A binder for this site on an actinomycete NIPSNAP domain-containing protein had to reconcile two chemistries. Apolar side chains on helices and strands offered surface to bury, but among them lay carboxylates and backbone groups that are costly to strip of water without supplying new partners.

The target: MAEYMLAQLRLRYGFATLERYNATMPLVRDLFESQGIRLRHGVVTRVGPLFEAWNLWEIEDQGHVARAFAALASSPSPEFETVAQALDEIVVSEDVRYLESLPFSPV

The starting nanobody: QVQLVESGGALVQPGGSLRLSCAASGRTDDILGMRWYRQAPGKEREWVAYINLIGDRILYEDSVKGRFTISRDDARNTVYLQMNSLKPEDTAVYYCAAILPTPTRFRLYWGQGTQVTVSS

The two are predicted to dock like this:
């Protein structure tokens, strides 16, 4: 059974925000992947609440995210500040879910 | 909902010393670590020093190693930056920042900064 963290992000309205999000998330992905957290899917609503993005991260367990944040926070990096600042400026609200795969899931 | 107040910035001569303070209030229990940054006129903000909340991991940017010392006072929720052997190139606004988690990411909270000027 695979375990996941689903990040649901509401972004500020506007295509410029989405462009900035798309420029920022590869840095976030690289930071998380350095800690063993892999991005499986990044999606944005096409119909429904606009400017809402979902990121599905594969994790080892529910404590994995907290351990990764502590490790990243202890490592001085210009990318760390850049990512934190950019997301703070464009994310209005966030929600998190911890999930496990079902047996019929192809992934 | 963490507030940071820097103090201690001043005008000093080259070779002088200053101690900066950063007092934290609010959600201090969630802080993962504290950093000092600086921004010189016309330059990007740069990291200077880091201390984790336990105090057992301390890191410095190469240009300040041996001259600057970061320390903390748990009872006062305060972090200090002792700056010795100051040089004109240390002239900058110095900011402290606290690192806190969110459910899906982390954030930096910034103080308003304190001016350090090193000149004759």

All structures and binding outcomes here were predicted by computation, not measured. Residues were numbered sequentially along each chain, not by an antibody scheme. Each trial was built on and compared with the template, the best design so far, which only a better variant replaced.

## Trial 1: L32H/R105K

In the binder, CDR1 Leu32 touched target Phe69 and Ala73, while CDR3 Arg105 lay against target Leu87 and paired with Glu94. Given L32H/R105K, the binder was predicted to bind far worse. No reliable pose emerged. Histidine's polarity or lysine's more limited hydrogen bonding may have been responsible.

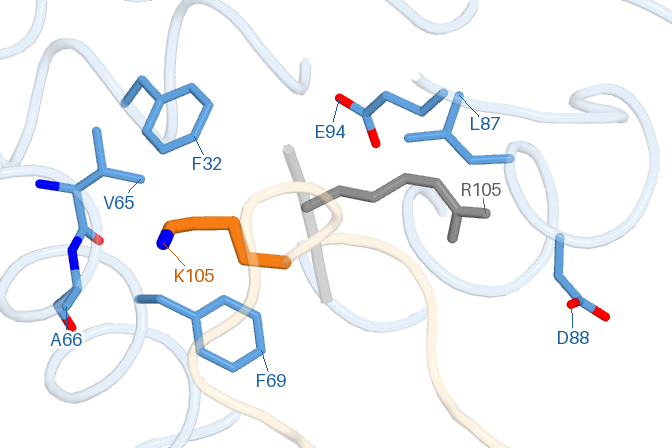
R105K near target Leu87, Asp88 and Glu94, with the old side chain gray, the new orange and target residues blue. The close-ups each come from a single predicted structure, whose polar contacts are dashed; the text counts only contacts that most of the models share.

## Trial 2: M34F/T104F

Binder Met34 in CDR1 had no lasting target contact; CDR3 Thr104 touched target Ala7 and Val96 and hydrogen-bonded to Glu94. The predicted consequence of M34F/T104F was strengthened binding, and this variant became the template.

Phe104 reached target Met5, Ala7, Leu9, Asn55 and Trp57 on the strands and Met25, Val28 and Phe32 on a helix, while its backbone bonded to Glu94. Elsewhere, binder Arg35 gained a salt bridge to target Glu81. Filling a largely apolar pocket plausibly helped, although Phe34, itself without a steady contact, could have contributed indirectly.

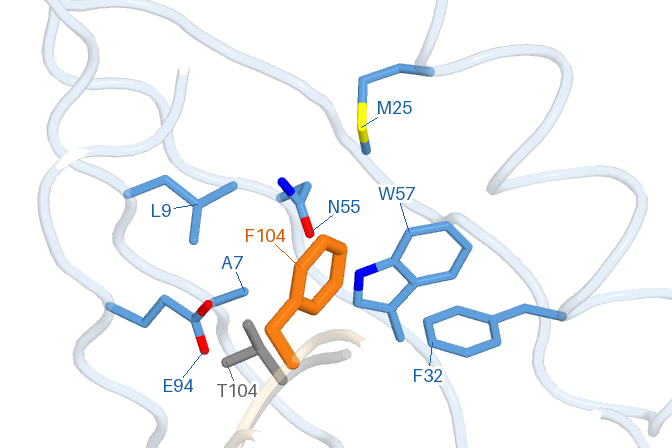
T104F among target Ala7, Leu9, Phe32 and Trp57.

## Trial 3: R57L/R107N

Binder Arg57 in CDR2 hydrogen-bonded to target Ser74, and CDR3 Arg107 paired with target Asp88. R57L/R107N was computed to be a large regression from the template. The binder could not be placed confidently, perhaps because leucine offered no side-chain hydrogen bond and asparagine no charge.

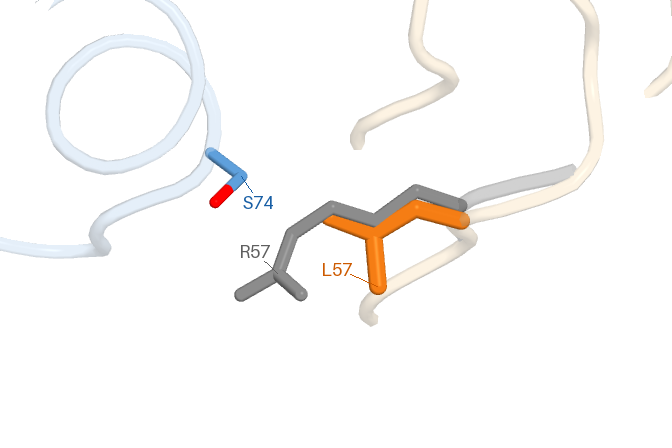
R57L beside target Ser74, laid onto the template's pose.

## Trial 4: P101R/F104V

In the binder's CDR3, Pro101 rested on target Phe69 and Phe104 filled the pocket. With P101R/F104V, the binder was a weaker predicted hit than the template. Arg101 found no steady partner. Val104 touched target Met5, Ala7, Glu94 and Val96 and kept the backbone bond, but missed the pocket's aromatic residues. Either loss could have mattered.

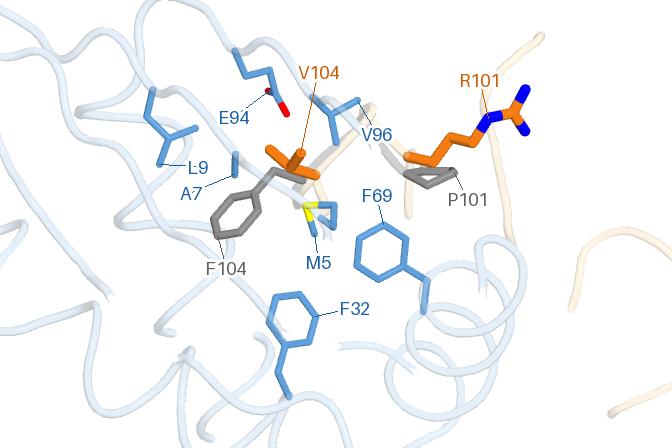
P101R/F104V with target Ala7, Phe32, Phe69 and Val96.

## Trial 5: T102R/P103R

Binder Thr102 hydrogen-bonded to target Glu94, and its CDR3 neighbor Pro103 touched target Val96. After T102R/P103R, modelled binding deteriorated sharply. No dependable pose remained; two long cations may have disrupted a compact turn against the strand.

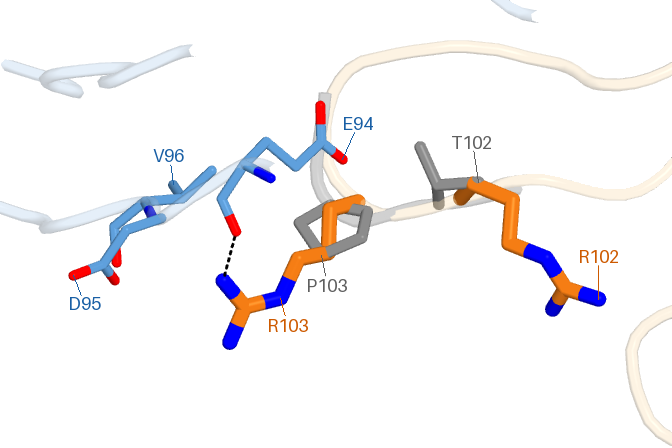
T102R/P103R beside target Glu94, Asp95 and Val96.

## Trial 6: R35I/L59T

Binder Arg35 in CDR1 hydrogen-bonded to the target backbone at Leu72, Ala73 and Ser75, lay on Phe80 and paired with Glu81. CDR2 Leu59 touched target Ser74. The R35I/L59T variant lost much of its predicted affinity. Its placement was uncertain, but isoleucine's inability to sustain that polar network was a likely cause.

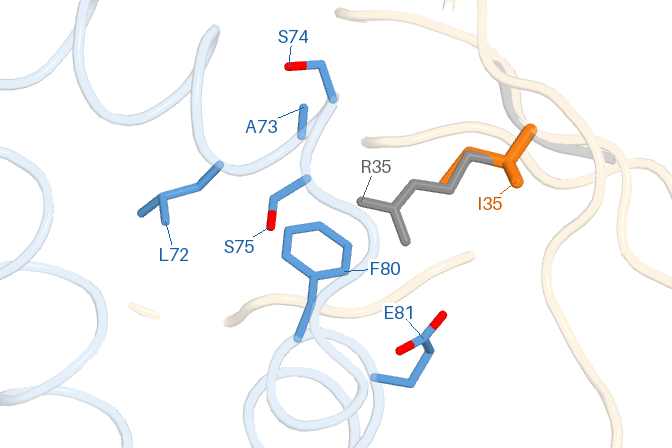
R35I near target Leu72, Ala73, Ser75 and Glu81, on the template's pose.

## Trial 7: Y50F/F104M

Binder Tyr50 in CDR2 covered target Ala73 and Ser74, while Phe104 occupied the pocket. With Y50F/F104M, the binder was expected to bind far worse. No trustworthy contacts were available to explain so large a penalty for losing a hydroxyl and exchanging a ring for a flexible chain.

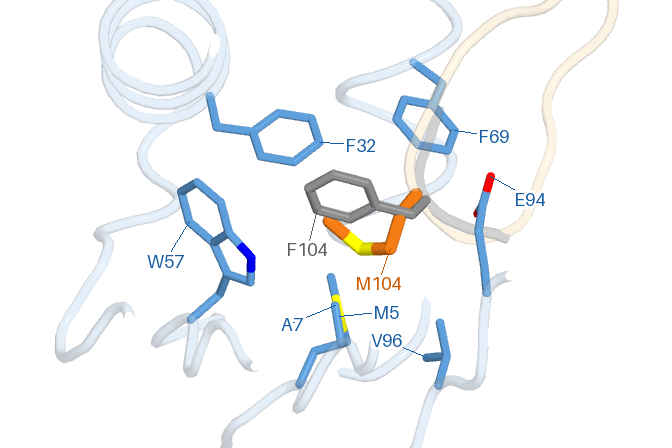
F104M among target Met5, Ala7, Phe32 and Trp57.

## Trial 8: F34A/F104V

Binder Phe34 lacked a steady target partner, whereas Phe104 reached target Phe32 and Trp57. The computed consequence of F34A/F104V was greatly weakened binding, with no settled pose. Valine had accompanied a smaller loss in trial 4, so alanine may have removed internal support for the binder's loops.

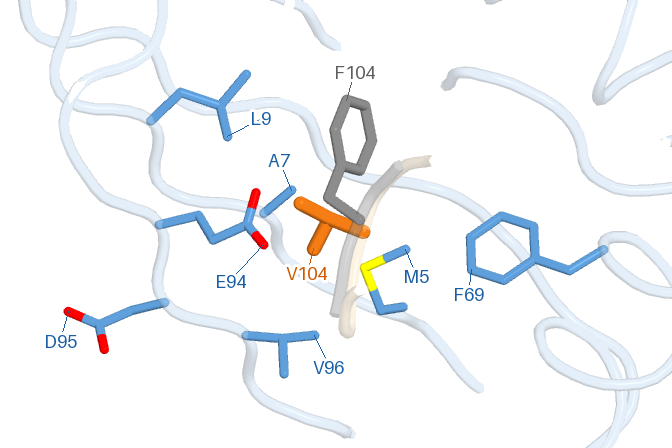
F104V near target Met5, Ala7, Leu9 and Val96.

## Trial 9: F34A/T102R

Of binder Phe34 and Thr102, only the threonine held the target, at Glu94. F34A/T102R marked a steep predicted regression. The complex was unresolved, leaving both an internal cavity and a lost hydrogen bond as possible causes.

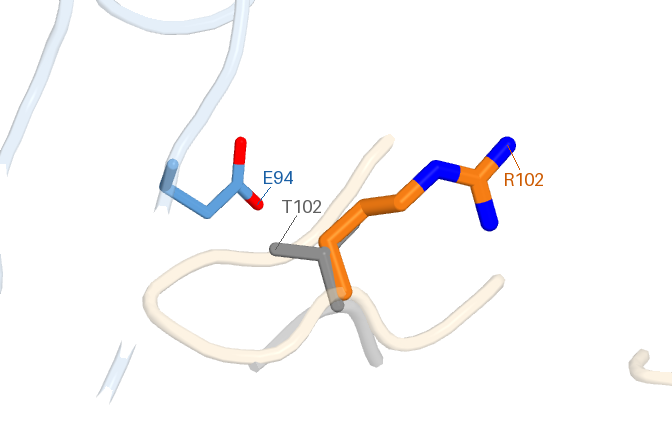
T102R beside target Glu94.

## Trial 10: R35W/R105I

Binder Arg35 held the target backbone and Glu81; Arg105 touched target Leu87 and bridged Asp88 and Glu94. The binder with R35W/R105I was a far weaker predicted hit. It had no convincing pose, plausibly because apolar replacements left those carboxylates poorly compensated.

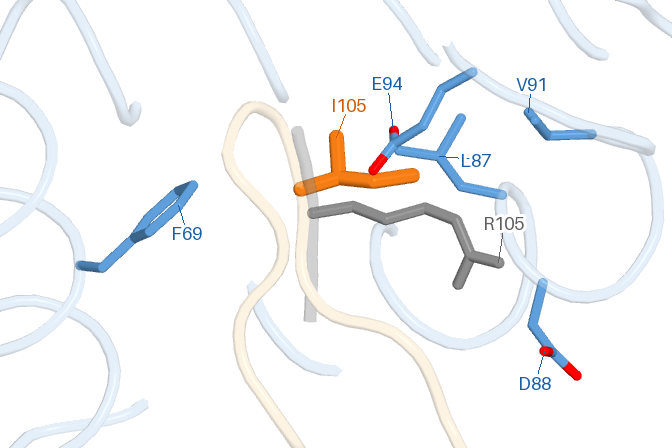
R105I near target Leu87, Asp88 and Glu94.

## Trial 11: F106Y/L108I

In the binder's CDR3, Phe106 touched target Phe69, Leu72 and Phe80, and Leu108 touched target Phe80, Glu81 and Ala84. Predicted binding improved after F106Y/L108I, and both substitutions entered the template.

Tyr106 lay against target Phe69, Phe80 and Ala84 and hydrogen-bonded to the Phe80 backbone, while Ile108 kept leucine's partners. Framework Trp110 gained contact with target Glu81, and binder Phe104 lost target Met25 and Val28. Adding a hydrogen bond while retaining aromatic packing probably helped, though neither substitution was tested alone.

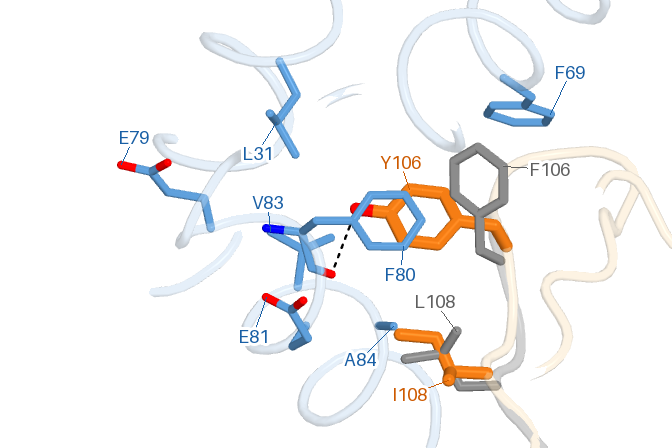
F106Y/L108I with target Phe69, Phe80, Glu81 and Ala84.

## Trial 12: R35F/Y50Q

Binder Arg35 and Tyr50 converged on the target helix end around Ala73. The R35F/Y50Q variant suffered a large loss of computed affinity. No pose was reliable. Phenylalanine could not donate arginine's hydrogen bonds, and glutamine presumably covered less surface than tyrosine.

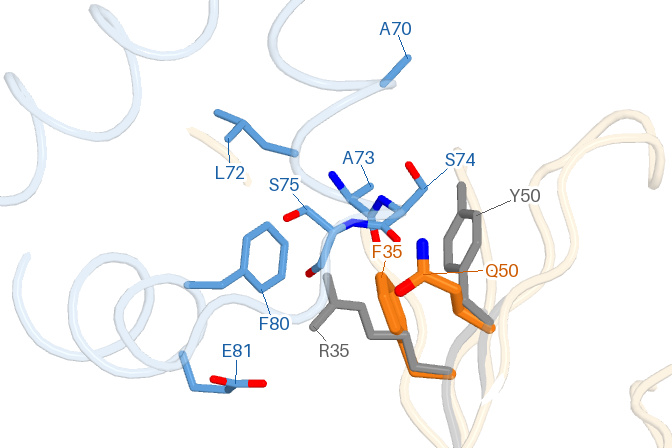
R35F/Y50Q near target Ala73, Ser74 and Glu81, on the template's pose.

## Trial 13: F104V/Y106L

Binder Phe104 sat in the pocket, and Tyr106 bonded to the backbone of target Phe80. Given F104V/Y106L, the binder was predicted to bind about as well, and the template stayed.

Val104 touched target Ala7, Glu94 and Val96, retaining its backbone bond, and Leu106 met target Phe69, Leu72, Ala73 and Phe80. Leucine's fit against the helix may have offset the shallower pocket contact. In this combination, neither ring appeared indispensable.

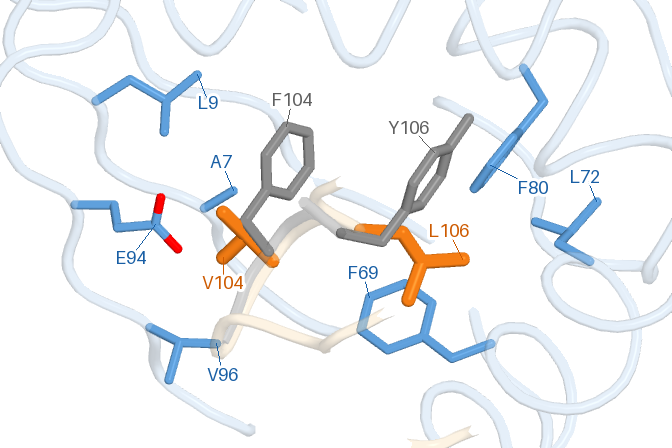
F104V/Y106L with target Ala7, Phe69, Leu72 and Phe80.

## Trial 14: L53V/T102R

Binder Leu53 in CDR2 made no persistent target contact, while Thr102 bonded to target Glu94. L53V/T102R was a major modelled regression, without a credible pose. Every variant containing T102R had fared similarly, suggesting that complementary charge could not replace a short hydroxyl's fit.

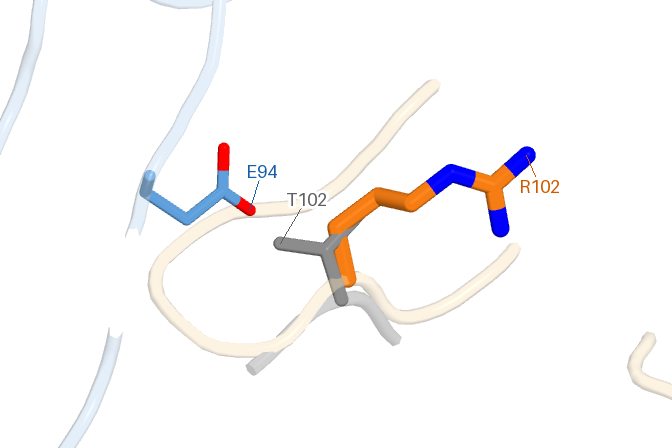
T102R next to target Glu94.

## Trial 15: R35V/Y50H

Binder Arg35 gripped the target backbone beside the spot where Tyr50 covered target Ala73 and Ser74. With R35V/Y50H, the binder was a much weaker predicted hit. Its position was undetermined. Short, apolar valine probably forfeited the backbone bonds, although histidine's share was unknown.

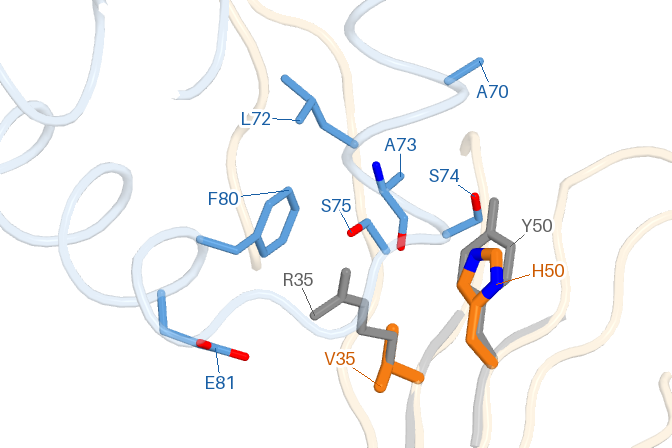
R35V/Y50H near target Ala73, Ser74 and Ser75, on the template's pose.

## Trial 16: P103S/R105S

Binder Pro103 touched target Val96, and Arg105 paired with target Asp88 and Glu94. Computed binding deteriorated severely after P103S/R105S. No secure pose emerged; the serines may have loosened CDR3 while removing packing and charge.

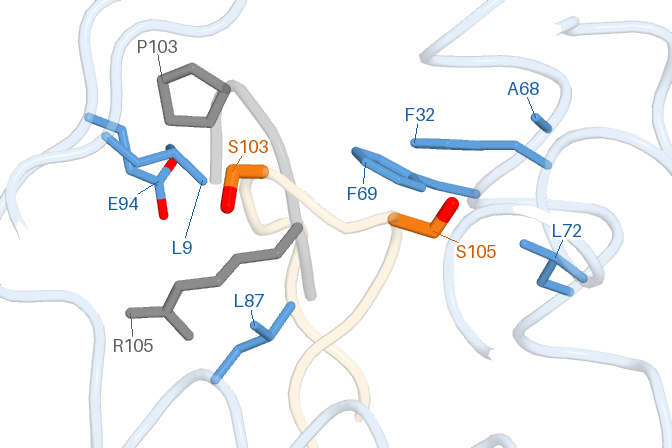
P103S/R105S near target Phe69, Leu87 and Glu94, on the template's pose.

## Trial 17: Y50R/R105L

Binder Tyr50 lay over target Ala73 and Ser74, and Arg105 ran along target Leu87 to its acidic partners. The Y50R/R105L variant was predicted to lose affinity heavily, and could not be placed reliably. Leucine might have mimicked arginine's hydrocarbon stem, but not its salt bridges.

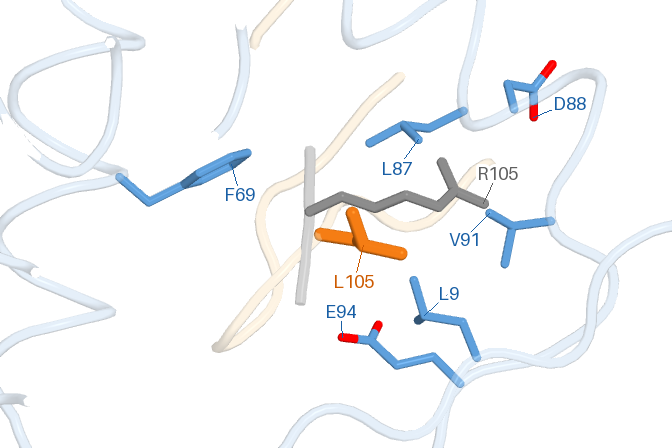
R105L among target Leu87, Asp88, Val91 and Glu94.

## Trial 18: Y50W/R107E

Binder Tyr50 contacted target Ala73 and Ser74, while Arg107 paired with target Asp88. Given Y50W/R107E, the binder was expected to bind much worse. With no firm pose, repulsion between carboxylates and crowding by the larger ring both remained plausible.

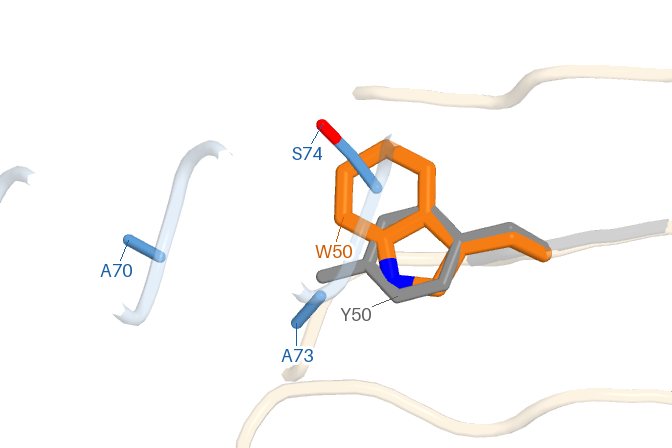
Y50W beside target Ala70, Ala73 and Ser74, on the template's pose.

## Trial 19: R35K/Y106T

Binder Arg35 and Tyr106 both touched target Phe80 and bonded to the target backbone. The predicted consequence of R35K/Y106T was greatly weakened binding, with no assured pose. Lysine kept the charge but lacked arginine's planar array of donors, and threonine may have offered too little apolar surface.

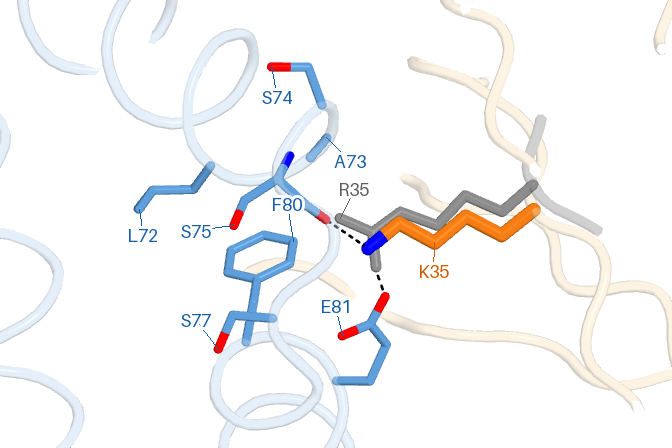
R35K near target Leu72, Ala73, Ser75 and Glu81.

## What the site favored

The best design carried M34F/T104F/F106Y/L108I. It was predicted to bind far better than the start, and its interface was modelled with moderate confidence.

Its sequence: QVQLVESGGALVQPGGSLRLSCAASGRTDDILGFRWYRQAPGKEREWVAYINLIGDRILYEDSVKGRFTISRDDARNTVYLQMNSLKPEDTAVYYCAAILPTPFRYRIYWGQGTQVTVSS

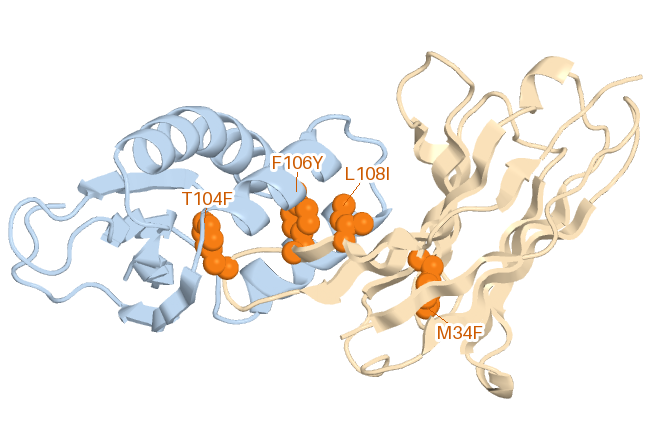
The final complex, target pale blue and binder pale orange, with side chains differing from the start as orange spheres.

Because substitutions came in pairs, individual preferences remained inferences. The predictions favored an apolar center in the binder's CDR3: Phe104 in the pocket over the strands, with Tyr106 and Ile108 against target Phe80 and Ala84. Val104 with Leu106 was a comparable alternative.

Around that center they favored precise polar partners: binder Arg35 for the target's helix-end backbone and Glu81, binder Thr102 for target Glu94, and binder Arg105 and Arg107 for the acidic patch around target Asp88. Binder Tyr50 and Pro103 were best retained, as was bulk at position 34. The predictions argued against replacing the interface arginines, even with lysine, and against putting a long cation where a short hydroxyl already fitted.